Designing a minibinder for the nucleotide binding protein PINc

The target is the nucleotide binding protein PINc from Thermaceae.

Target sequence: MKLVLDTSVFIAALLNPGGPTARTLVKLLKGKHQVFYSEALIKEIKAVANRKKIESKYIAATVMLLRTYGVKVVPGRIRADSPDPKDDFLIALVRKCKPDYVISGNHDDLHAVKKEGAILLSIREGTKLFG

Starting binder sequence: HRSEEDDELLEEDLQEAIRSARAFADDDKHAHYNLHLIMEIIETVRMIIEYYRRKGGEGDERIRELERALEELLKILEEMMARVDEPEFEEFLQ

The predicted pose of the binder on its target:
């Protein structure tokens, strides 16, 4: 399976280390699935995690895992396809790699993902399906 | 196989993970999860050392730095394992 996880998935994992989202994230990254990421995604993860005062050890380990096991993508031109400009880099990533699933805690702003042919899952749905 | 630029970016974030790794030694709150994360950092360090050795990195300063980091990470792992009795960790050591 080809997967994209948005920033909210990583933040949920970081806020509850050892919880279901954190365990599912490690399992997905080390498993047979392809987890795609871009540099814009890593930048957003670090920015949000630092604003929330998440412990450095978890931020560093999580980013390292994503780089080690994830599949890096360089997306094309970012377009204003959503009400939130921060979602535009995610939509560009989805267009480039054409994932089977996108997992996000913020469904309301990601309906453009369905136009790209991806199935949009909540964090709970993603944990249940892949956990 | 990742590009040379991708390897450099991974090394930068790996070094941040190594610098942060000492904080796991004194933290029992998520002990099993933390131990898995240390094991993943160690595995990544070993993979990168092997990559550079195959690339002809004999005498490479980066390899020596990573080997020193690996020795410290293994000490951290031993300290953490003393607090946790897990069959999975016995498999890791073998």
């Amino acid at each position: 399976m080809k997967l994209v996880l948005d920033t909210s998935v990583f933040i949920a994992a970081l806020l509850n280390p050892g919880g279901p989202t954190a365990r599912t994230l490690v399992k997905l990254l080390k498993g047979k699935h392809q987890v795609f990421y871009s540099e814009a995604l890593i930048k957003e993860i670090k920015a949000v995690a630092n604003r929330k005062k998440i412990e450095s050890k978890y931020i560093a380990a999580t980013v390292m895992l994503l780089r080690t096991y994830g599949v890096k993508v360089v997306p094309g031109r970012i377009r204003a396809d959503s009400p939130d400009p921060k979602d535009d880099f995610l939509i560009a990533l989805v267009r480039k790699c054409k994932p089977d699933y996108v997992i996000s805690g913020n469904h309301d702003d990601l309906h453009a993902v369905k136009k790209e042919g991806a199935i949009l899952l909540s964090i709970r749905e993603g944990t249940k399906l892949f956990g | 196989h990742r590009s040379e630029e991708d390897d450099e970016l991974l090394e930068e974030d790996l070094q941040e993970a190594i610098r942060s790794a000492r904080a796991f030694a004194d933290d029992d709150k998520h002990a099993h999860y933390n131990l898995h994360l240390i094991m993943e950092i160690i595995e990544t360090v070993r993979m990168i050392i092997e990559y550079y050795r195959r690339k002809g990195g004999e005498g490479d300063e980066r390899i020596r730095e990573l080997e020193r980091a690996l020795e410290e990470l293994l000490k951290i792992l031993e300290e953490m394992m003393a607090r946790v009795d897990e069959p999975e960790f016995e498999e890791f050591l073998q």

Every structure and every effect on binding described here is a computational prediction, not a measurement.

1. Does H30R, in the loop between the binder's first two helices, hurt binding? Result: Yes, predicted binding falls sharply. Binder His30 rests against target Pro17 and hydrogen bonds to its backbone. With arginine there, the binder can no longer be placed reliably on the target. The longer, positively charged side chain may be unable to reproduce the close fit of histidine. The starting design stays.

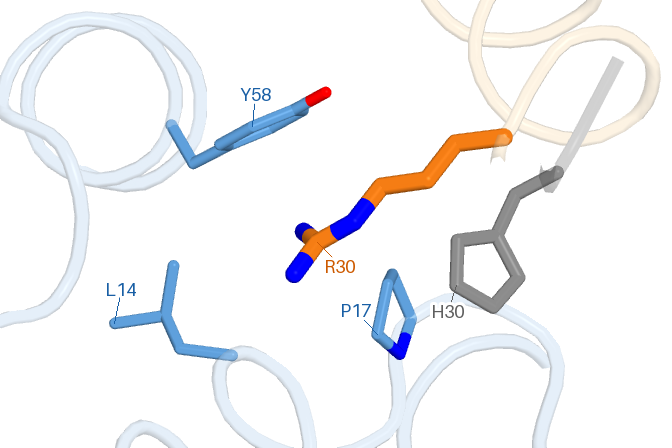
The H30R swap near target Leu14, Pro17 and Tyr58, with the old side chain in gray, the new one in orange and target residues in blue. In every panel, a dashed line is a polar contact in that particular model; the text follows the consensus of the predictions, so the two can differ.

2. How would binding shift if the binder took on S20Y in its first helix? Result: It would probably strengthen. Binder Ser20 touches only target Lys57, whereas tyrosine lies against both Ser56 and Lys57. Farther along the helix, binder Leu9 also comes into contact with target Arg67. A broad aromatic ring can cover surface that serine cannot reach, including the hydrocarbon part of a lysine, which may account for the gain. S20Y is carried forward in the best design so far.

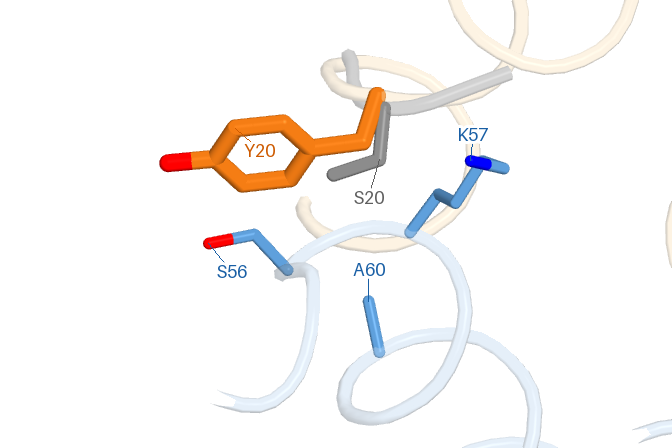
The S20Y swap with target Ser56, Lys57 and Ala60.

3. What happens to binding in the T44S variant, altered in the binder's second helix? Result: It likely stays put. Binder Thr44 touches target Met64 and Thr68. Serine, a methyl group smaller, gives up Met64 but stays against Thr68 and hydrogen bonds to it. Binder Tyr20 and Phe24 reach target Ala60 and Ala61, respectively, while binder Leu9 leaves target Arg67. These small gains and losses may cancel, and the swap is not kept.

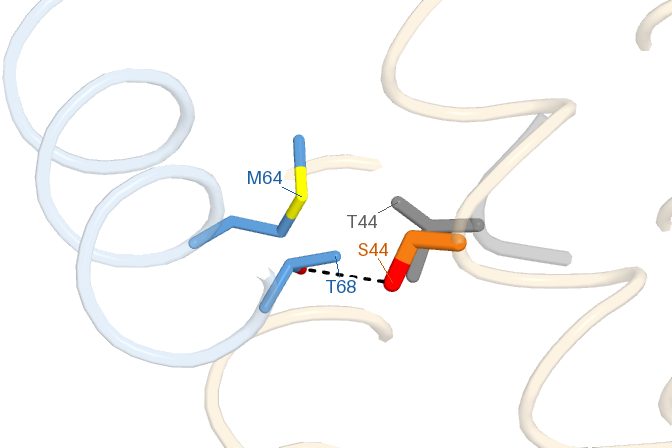
The T44S swap beside target Met64 and Thr68.

4. Does Y33V, in the second helix, hurt the binder's binding? Result: Yes, it is predicted to hurt a great deal. Binder Tyr33 spans target Pro17, Gly18, Ala22 and Tyr58, and valine reaches only Pro17. Binder His30 also loses its hydrogen bond to the target backbone, and binder Asn34 and Thr44 no longer sit snugly against target Tyr58 and Thr68, respectively. The large ring seems both to fill this patch and to steady other contacts, so tyrosine stays.

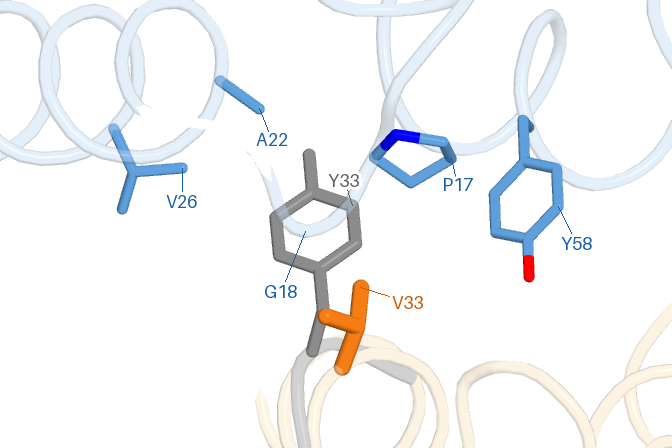
The Y33V swap with target Pro17, Gly18, Ala22, Val26 and Tyr58.

5. How would binding shift with H30F in the binder's loop? Result: It would likely weaken greatly. Phenylalanine still lies against target Pro17, but its ring has no nitrogen to make histidine's hydrogen bond to the backbone there. The contact between binder Leu9 and target Arg67 goes too. Taken with H30R, this suggests that the position needs a compact ring and a well-placed polar atom together. The binder keeps His30.

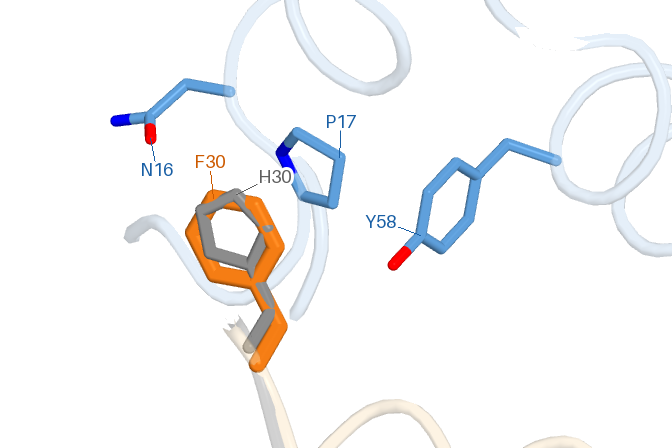
The H30F swap near target Asn16, Pro17 and Tyr58.

6. What happens to binding when the binder's second helix carries E43W? Result: It likely stays about the same. Binder Glu43 only grazes target Tyr69, and the much larger tryptophan does no more. Binder Tyr20 and Phe24 pick up target Ala60 and Ala61, without clear benefit. Extra bulk probably offers little where the side chain finds so little surface to cover. The swap is left behind.

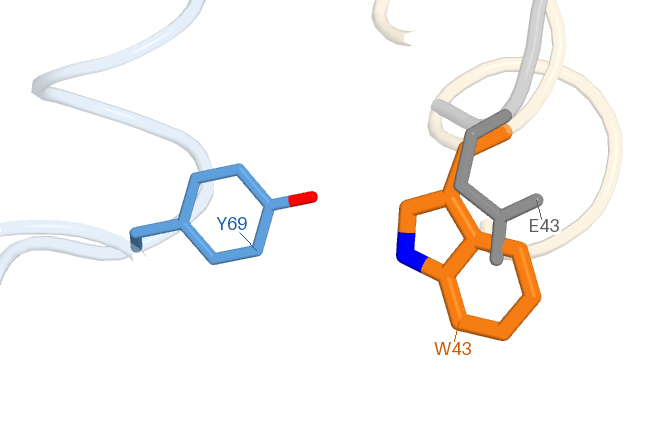
The E43W swap beside target Tyr69.

7. Does E40Q, in the binder's second helix, hurt binding? Result: Yes, the predicted loss is large. Binder Glu40 forms a salt bridge with target Lys30, hydrogen bonds to Tyr69 and lies against Leu65. With glutamine, no dependable bound arrangement emerges. Glutamine has nearly the same size and can still hydrogen bond, so the missing negative charge is the likeliest cause. The glutamate is retained.

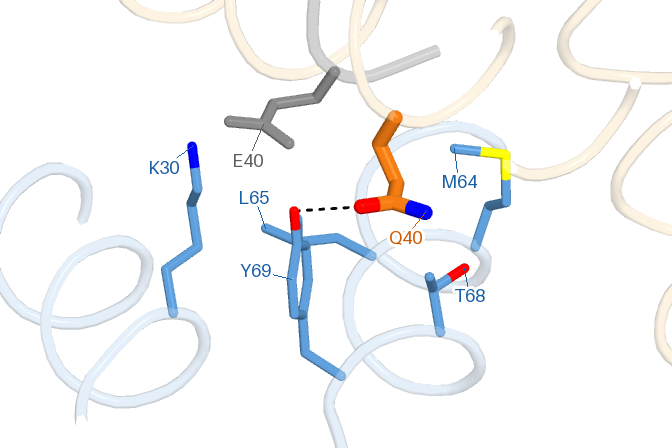
The E40Q swap among target Lys30, Met64, Leu65, Thr68 and Tyr69.

8. How would binding shift if the binder took on A23T, late in its first helix? Result: It would likely weaken. Alanine and threonine both just brush target Lys57, and the only contact lost is a distant one, between binder Thr44 and target Thr68. The contacts give no clear explanation, though threonine branches close to the backbone and generally suits a helix less well than alanine. The swap is dropped.

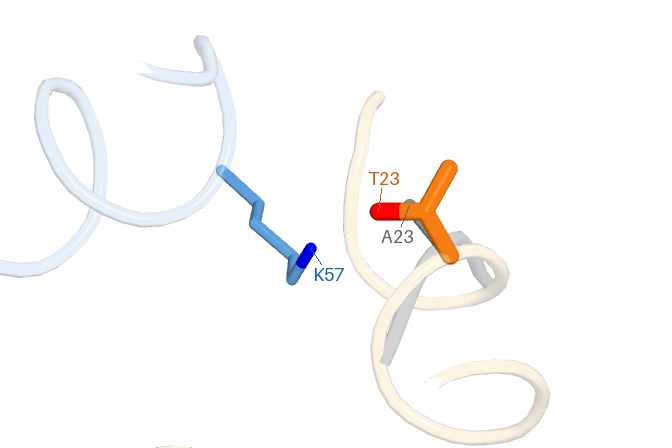
The A23T swap next to target Lys57.

9. What happens to binding in the Y33T variant, changed in the second helix? Result: It likely goes down. Threonine keeps the contact with target Pro17 but gives up Gly18, Ala22 and Tyr58. Binder His30 again loses its hydrogen bond, although binder Tyr20 gains target Ala60. The setback is smaller than with valine, yet neither short side chain, polar or nonpolar, appears able to replace the reach of the ring. The binder keeps Tyr33.

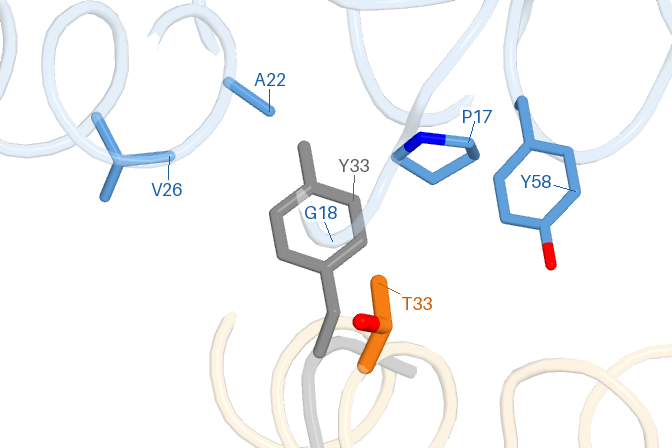
The Y33T swap with target Pro17, Gly18, Ala22, Val26 and Tyr58.

10. Does L9F, early in the binder's first helix, hurt binding? Result: Yes, binding is expected to weaken. Leucine and phenylalanine both lean on target Arg67, and nothing changes elsewhere, so the contacts do not explain the decline. The stiffer ring may simply fit less comfortably while finding no new partner. Leucine stays.

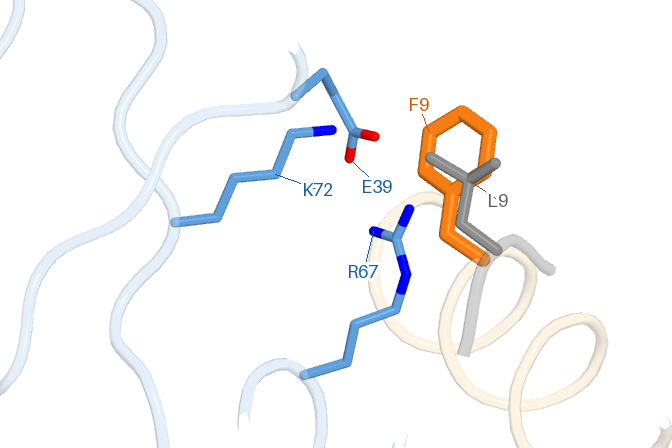
The L9F swap near target Glu39, Arg67 and Lys72.

11. How would binding shift with E40K in the binder's second helix? Result: It would likely weaken drastically. Lysine puts a positive charge where binder Glu40 pairs with target Lys30 and hydrogen bonds to target Tyr69, and the modelled complex becomes too uncertain to read. Repulsion from that target lysine is plausible. Since neutral glutamine also fares very poorly, losing the acid may be damaging enough by itself. The swap is rejected.

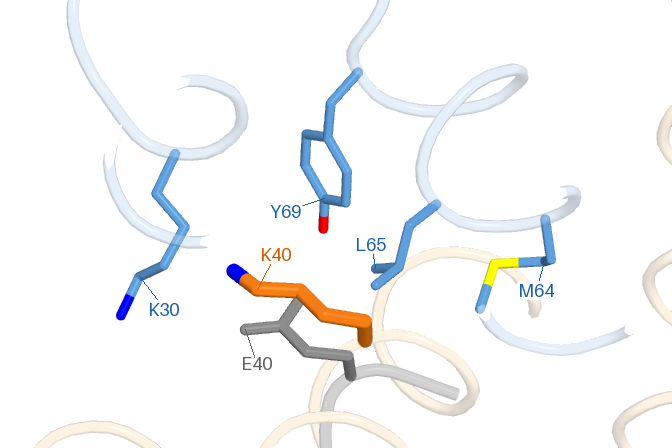
The E40K swap among target Lys30, Met64, Leu65 and Tyr69.

12. What happens to binding when the second helix carries T44I? Result: It likely holds steady. Isoleucine keeps threonine's contacts with target Met64 and Thr68 and extends to Tyr69. Binder Tyr20 gains target Ala60, but binder Ala17 loses target Met64. The larger nonpolar group seems to redistribute contact without improving it, and a hydroxyl appears dispensable here. The best design so far is unchanged.

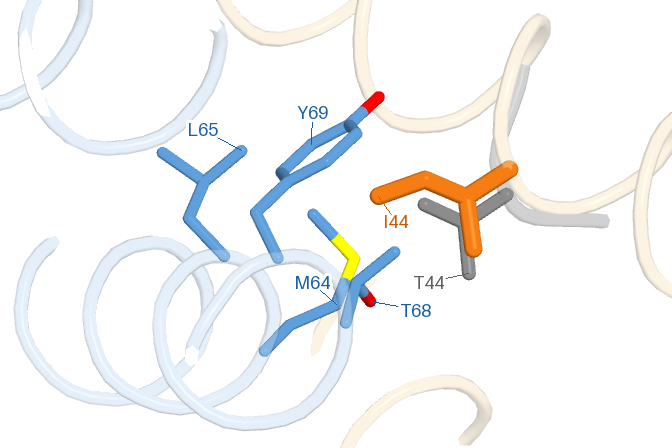
The T44I swap with target Met64, Leu65, Thr68 and Tyr69.

13. Does F24Y, near the end of the binder's first helix, hurt binding? Result: Yes, computed binding suffers heavily. Binder Phe24 nestles against target Lys57 and Tyr58. Tyrosine stays on Lys57 and adds a hydrogen bond to its backbone, but loses Tyr58. Making room for the hydroxyl may pull the ring away from its aromatic partner, at a cost the new bond does not repay. Phenylalanine is retained.

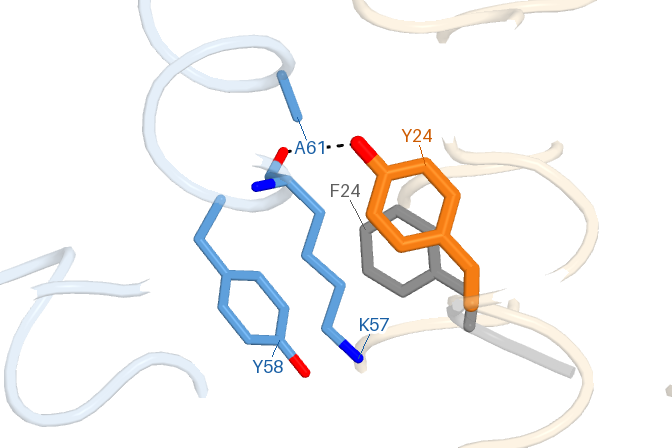
The F24Y swap beside target Lys57, Tyr58 and Ala61.

14. How would binding shift if the binder took on M81K in its third helix? Result: It would probably strengthen. Neither methionine nor lysine makes lasting contact with the target. Binder Tyr20 gains target Ala60 and binder Phe24 gains target Ala61, but the same contacts appear with T44S and E43W without benefit, so they do not explain the gain by themselves. An indirect effect on how the binder's helices settle is possible. The best design so far now carries S20Y/M81K.

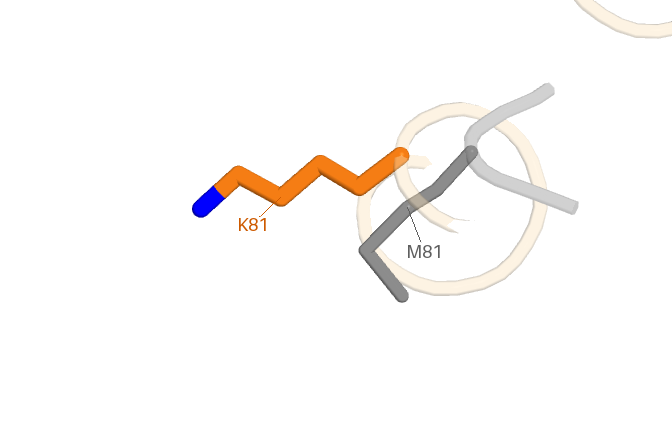
The M81K swap, with no target residue near enough to be shown.

15. What happens to binding in the F92D variant, altered in the fourth helix? Result: It likely stays put. Binder Phe92 rests on target Arg23. Aspartate could in principle pair with that arginine, but it forms no persistent contact with the target. The ring's contact therefore seems to contribute little. The swap is not adopted.

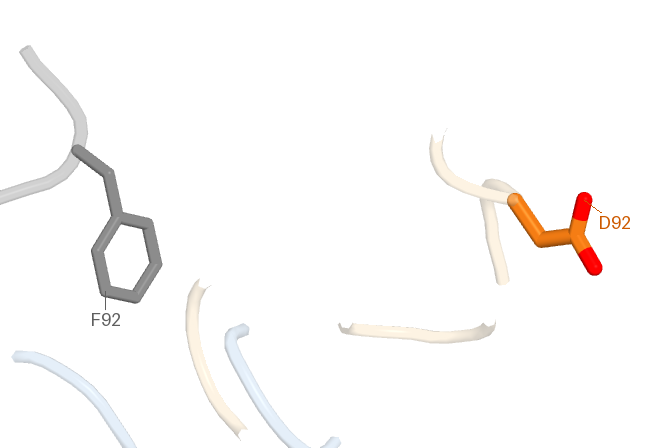
The F92D swap, with the old binder laid onto the new pose and no target residue close enough to draw.

16. Does D27G, in the loop after the binder's first helix, hurt binding? Result: Yes, predicted binding drops steeply. Binder Asp27 lies against target Lys57 and forms a salt bridge with it, despite the like charge of target Glu55 nearby. Glycine holds no contact at all. Binder Ala23 gains a backbone hydrogen bond to target Lys57, but binder Tyr20 and Phe24 slip off target Ala60 and Ala61. The lost charge pair and a floppier loop could both contribute. Aspartate stays.

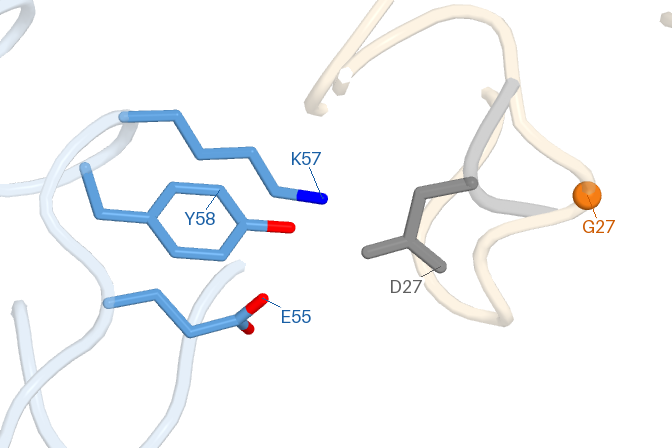
The D27G swap near target Glu55, Lys57 and Tyr58.

17. How would binding shift with D13N in the binder's first helix? Result: It would probably not shift. Binder Asp13 makes salt bridges with target Lys46 and Arg67. Asparagine forfeits them, yet still touches target Val63 and Arg67 and adds Met64, while binder Ala17 loses target Ala60. These salt bridges may be worth little, or the new contact may offset them. Unlike binder position 40, this site tolerates an amide in place of an acid. The swap is not kept.

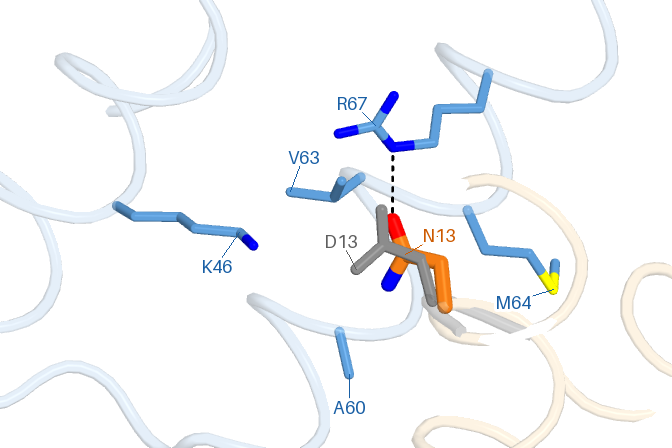
The D13N swap among target Lys46, Ala60, Val63, Met64 and Arg67.

18. What happens to binding when the first helix carries L9T? Result: It likely remains much the same. Threonine touches target Arg67 as leucine does, although binder Asp6 no longer presses against target Lys72. Alongside L9F, this suggests that the position accepts a smaller side chain more readily than a bulky ring. The best design so far keeps leucine.

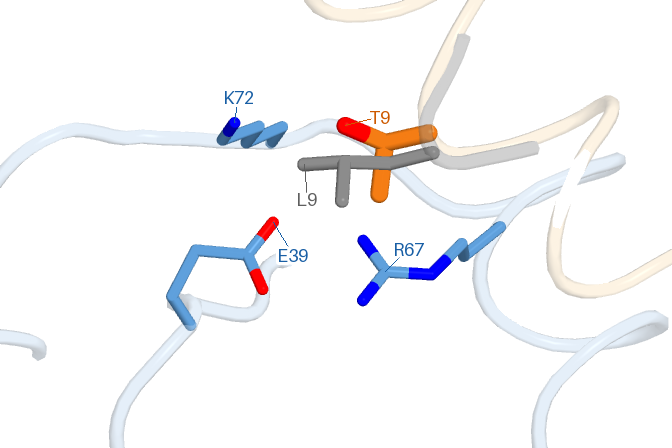
The L9T swap near target Glu39, Arg67 and Lys72.

19. Does T44H, in the binder's second helix, hurt binding? Result: Yes, it is predicted to hurt severely. In the best design so far, binder Thr44 touches target Met64 and Thr68 and hydrogen bonds to the latter. Histidine does all of this too, but neighboring binder Met47 loses its contact with target Thr68. That change alone hardly explains so large a loss. Since serine and isoleucine are tolerated, the rigid, polar ring may fit poorly between the helices. The swap is discarded.

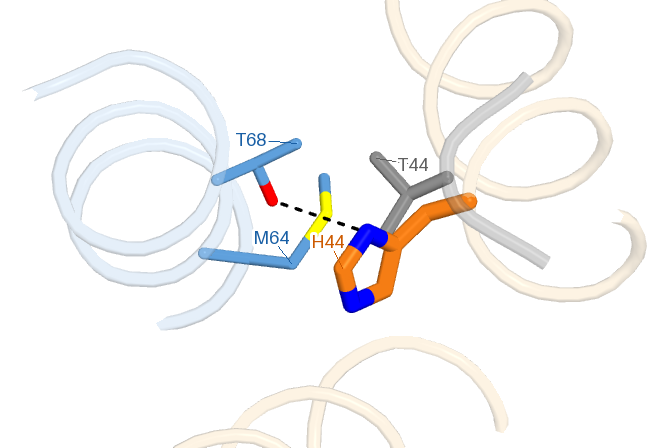
The T44H swap beside target Met64 and Thr68.

The best design overall is the S20Y/M81K variant. Its predicted binding is far better than that of the starting design, and its interface is modelled with confidence.

Final binder sequence: HRSEEDDELLEEDLQEAIRYARAFADDDKHAHYNLHLIMEIIETVRMIIEYYRRKGGEGDERIRELERALEELLKILEEMKARVDEPEFEEFLQ

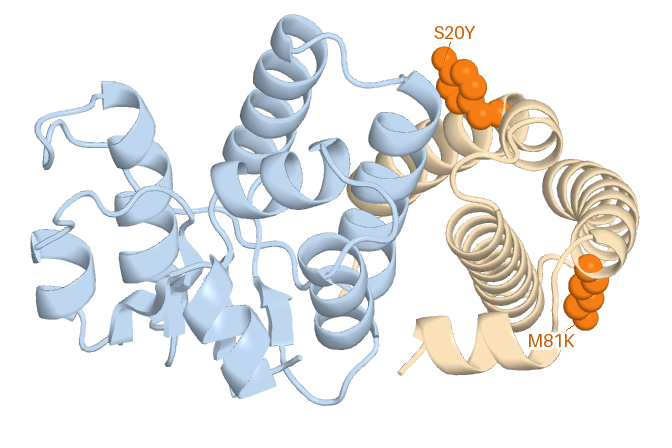
The whole final complex, with the target in pale blue, the binder in pale orange and the side chains changed by S20Y/M81K as orange spheres.

What does this target want from a binder? The predictions favor two helices lying along the target helix that runs from Ser56 to Tyr69, with aromatic side chains gathered near its start. Binder Tyr20 covers target Ser56, Lys57 and Ala60, binder Phe24 meets target Lys57, Tyr58 and Ala61, and binder Tyr33 bridges the target's Pro17 loop and Tyr58. They also favor specific polar partners on the binder: His30 for the backbone of target Pro17, Asp27 for target Lys57, and Glu40 for target Lys30 and Tyr69. Binder Leu10, Leu14, Ala17, Leu37 and Ile41 supply nonpolar contact along the target helix, though no variant tests them. Away from the interface, lysine is favored over methionine at binder position 81, for reasons that remain unclear.

Binder positions 13, 43 and 92 each tolerate the swap tried, position 9 accepts leucine or threonine, and position 44 accepts serine, threonine or isoleucine. On the binder, the predictions argue against removing the acid at 27 or 40, shortening Tyr33, replacing His30 with arginine or phenylalanine, adding a hydroxyl to Phe24, and placing phenylalanine at 9, threonine at 23 or histidine at 44.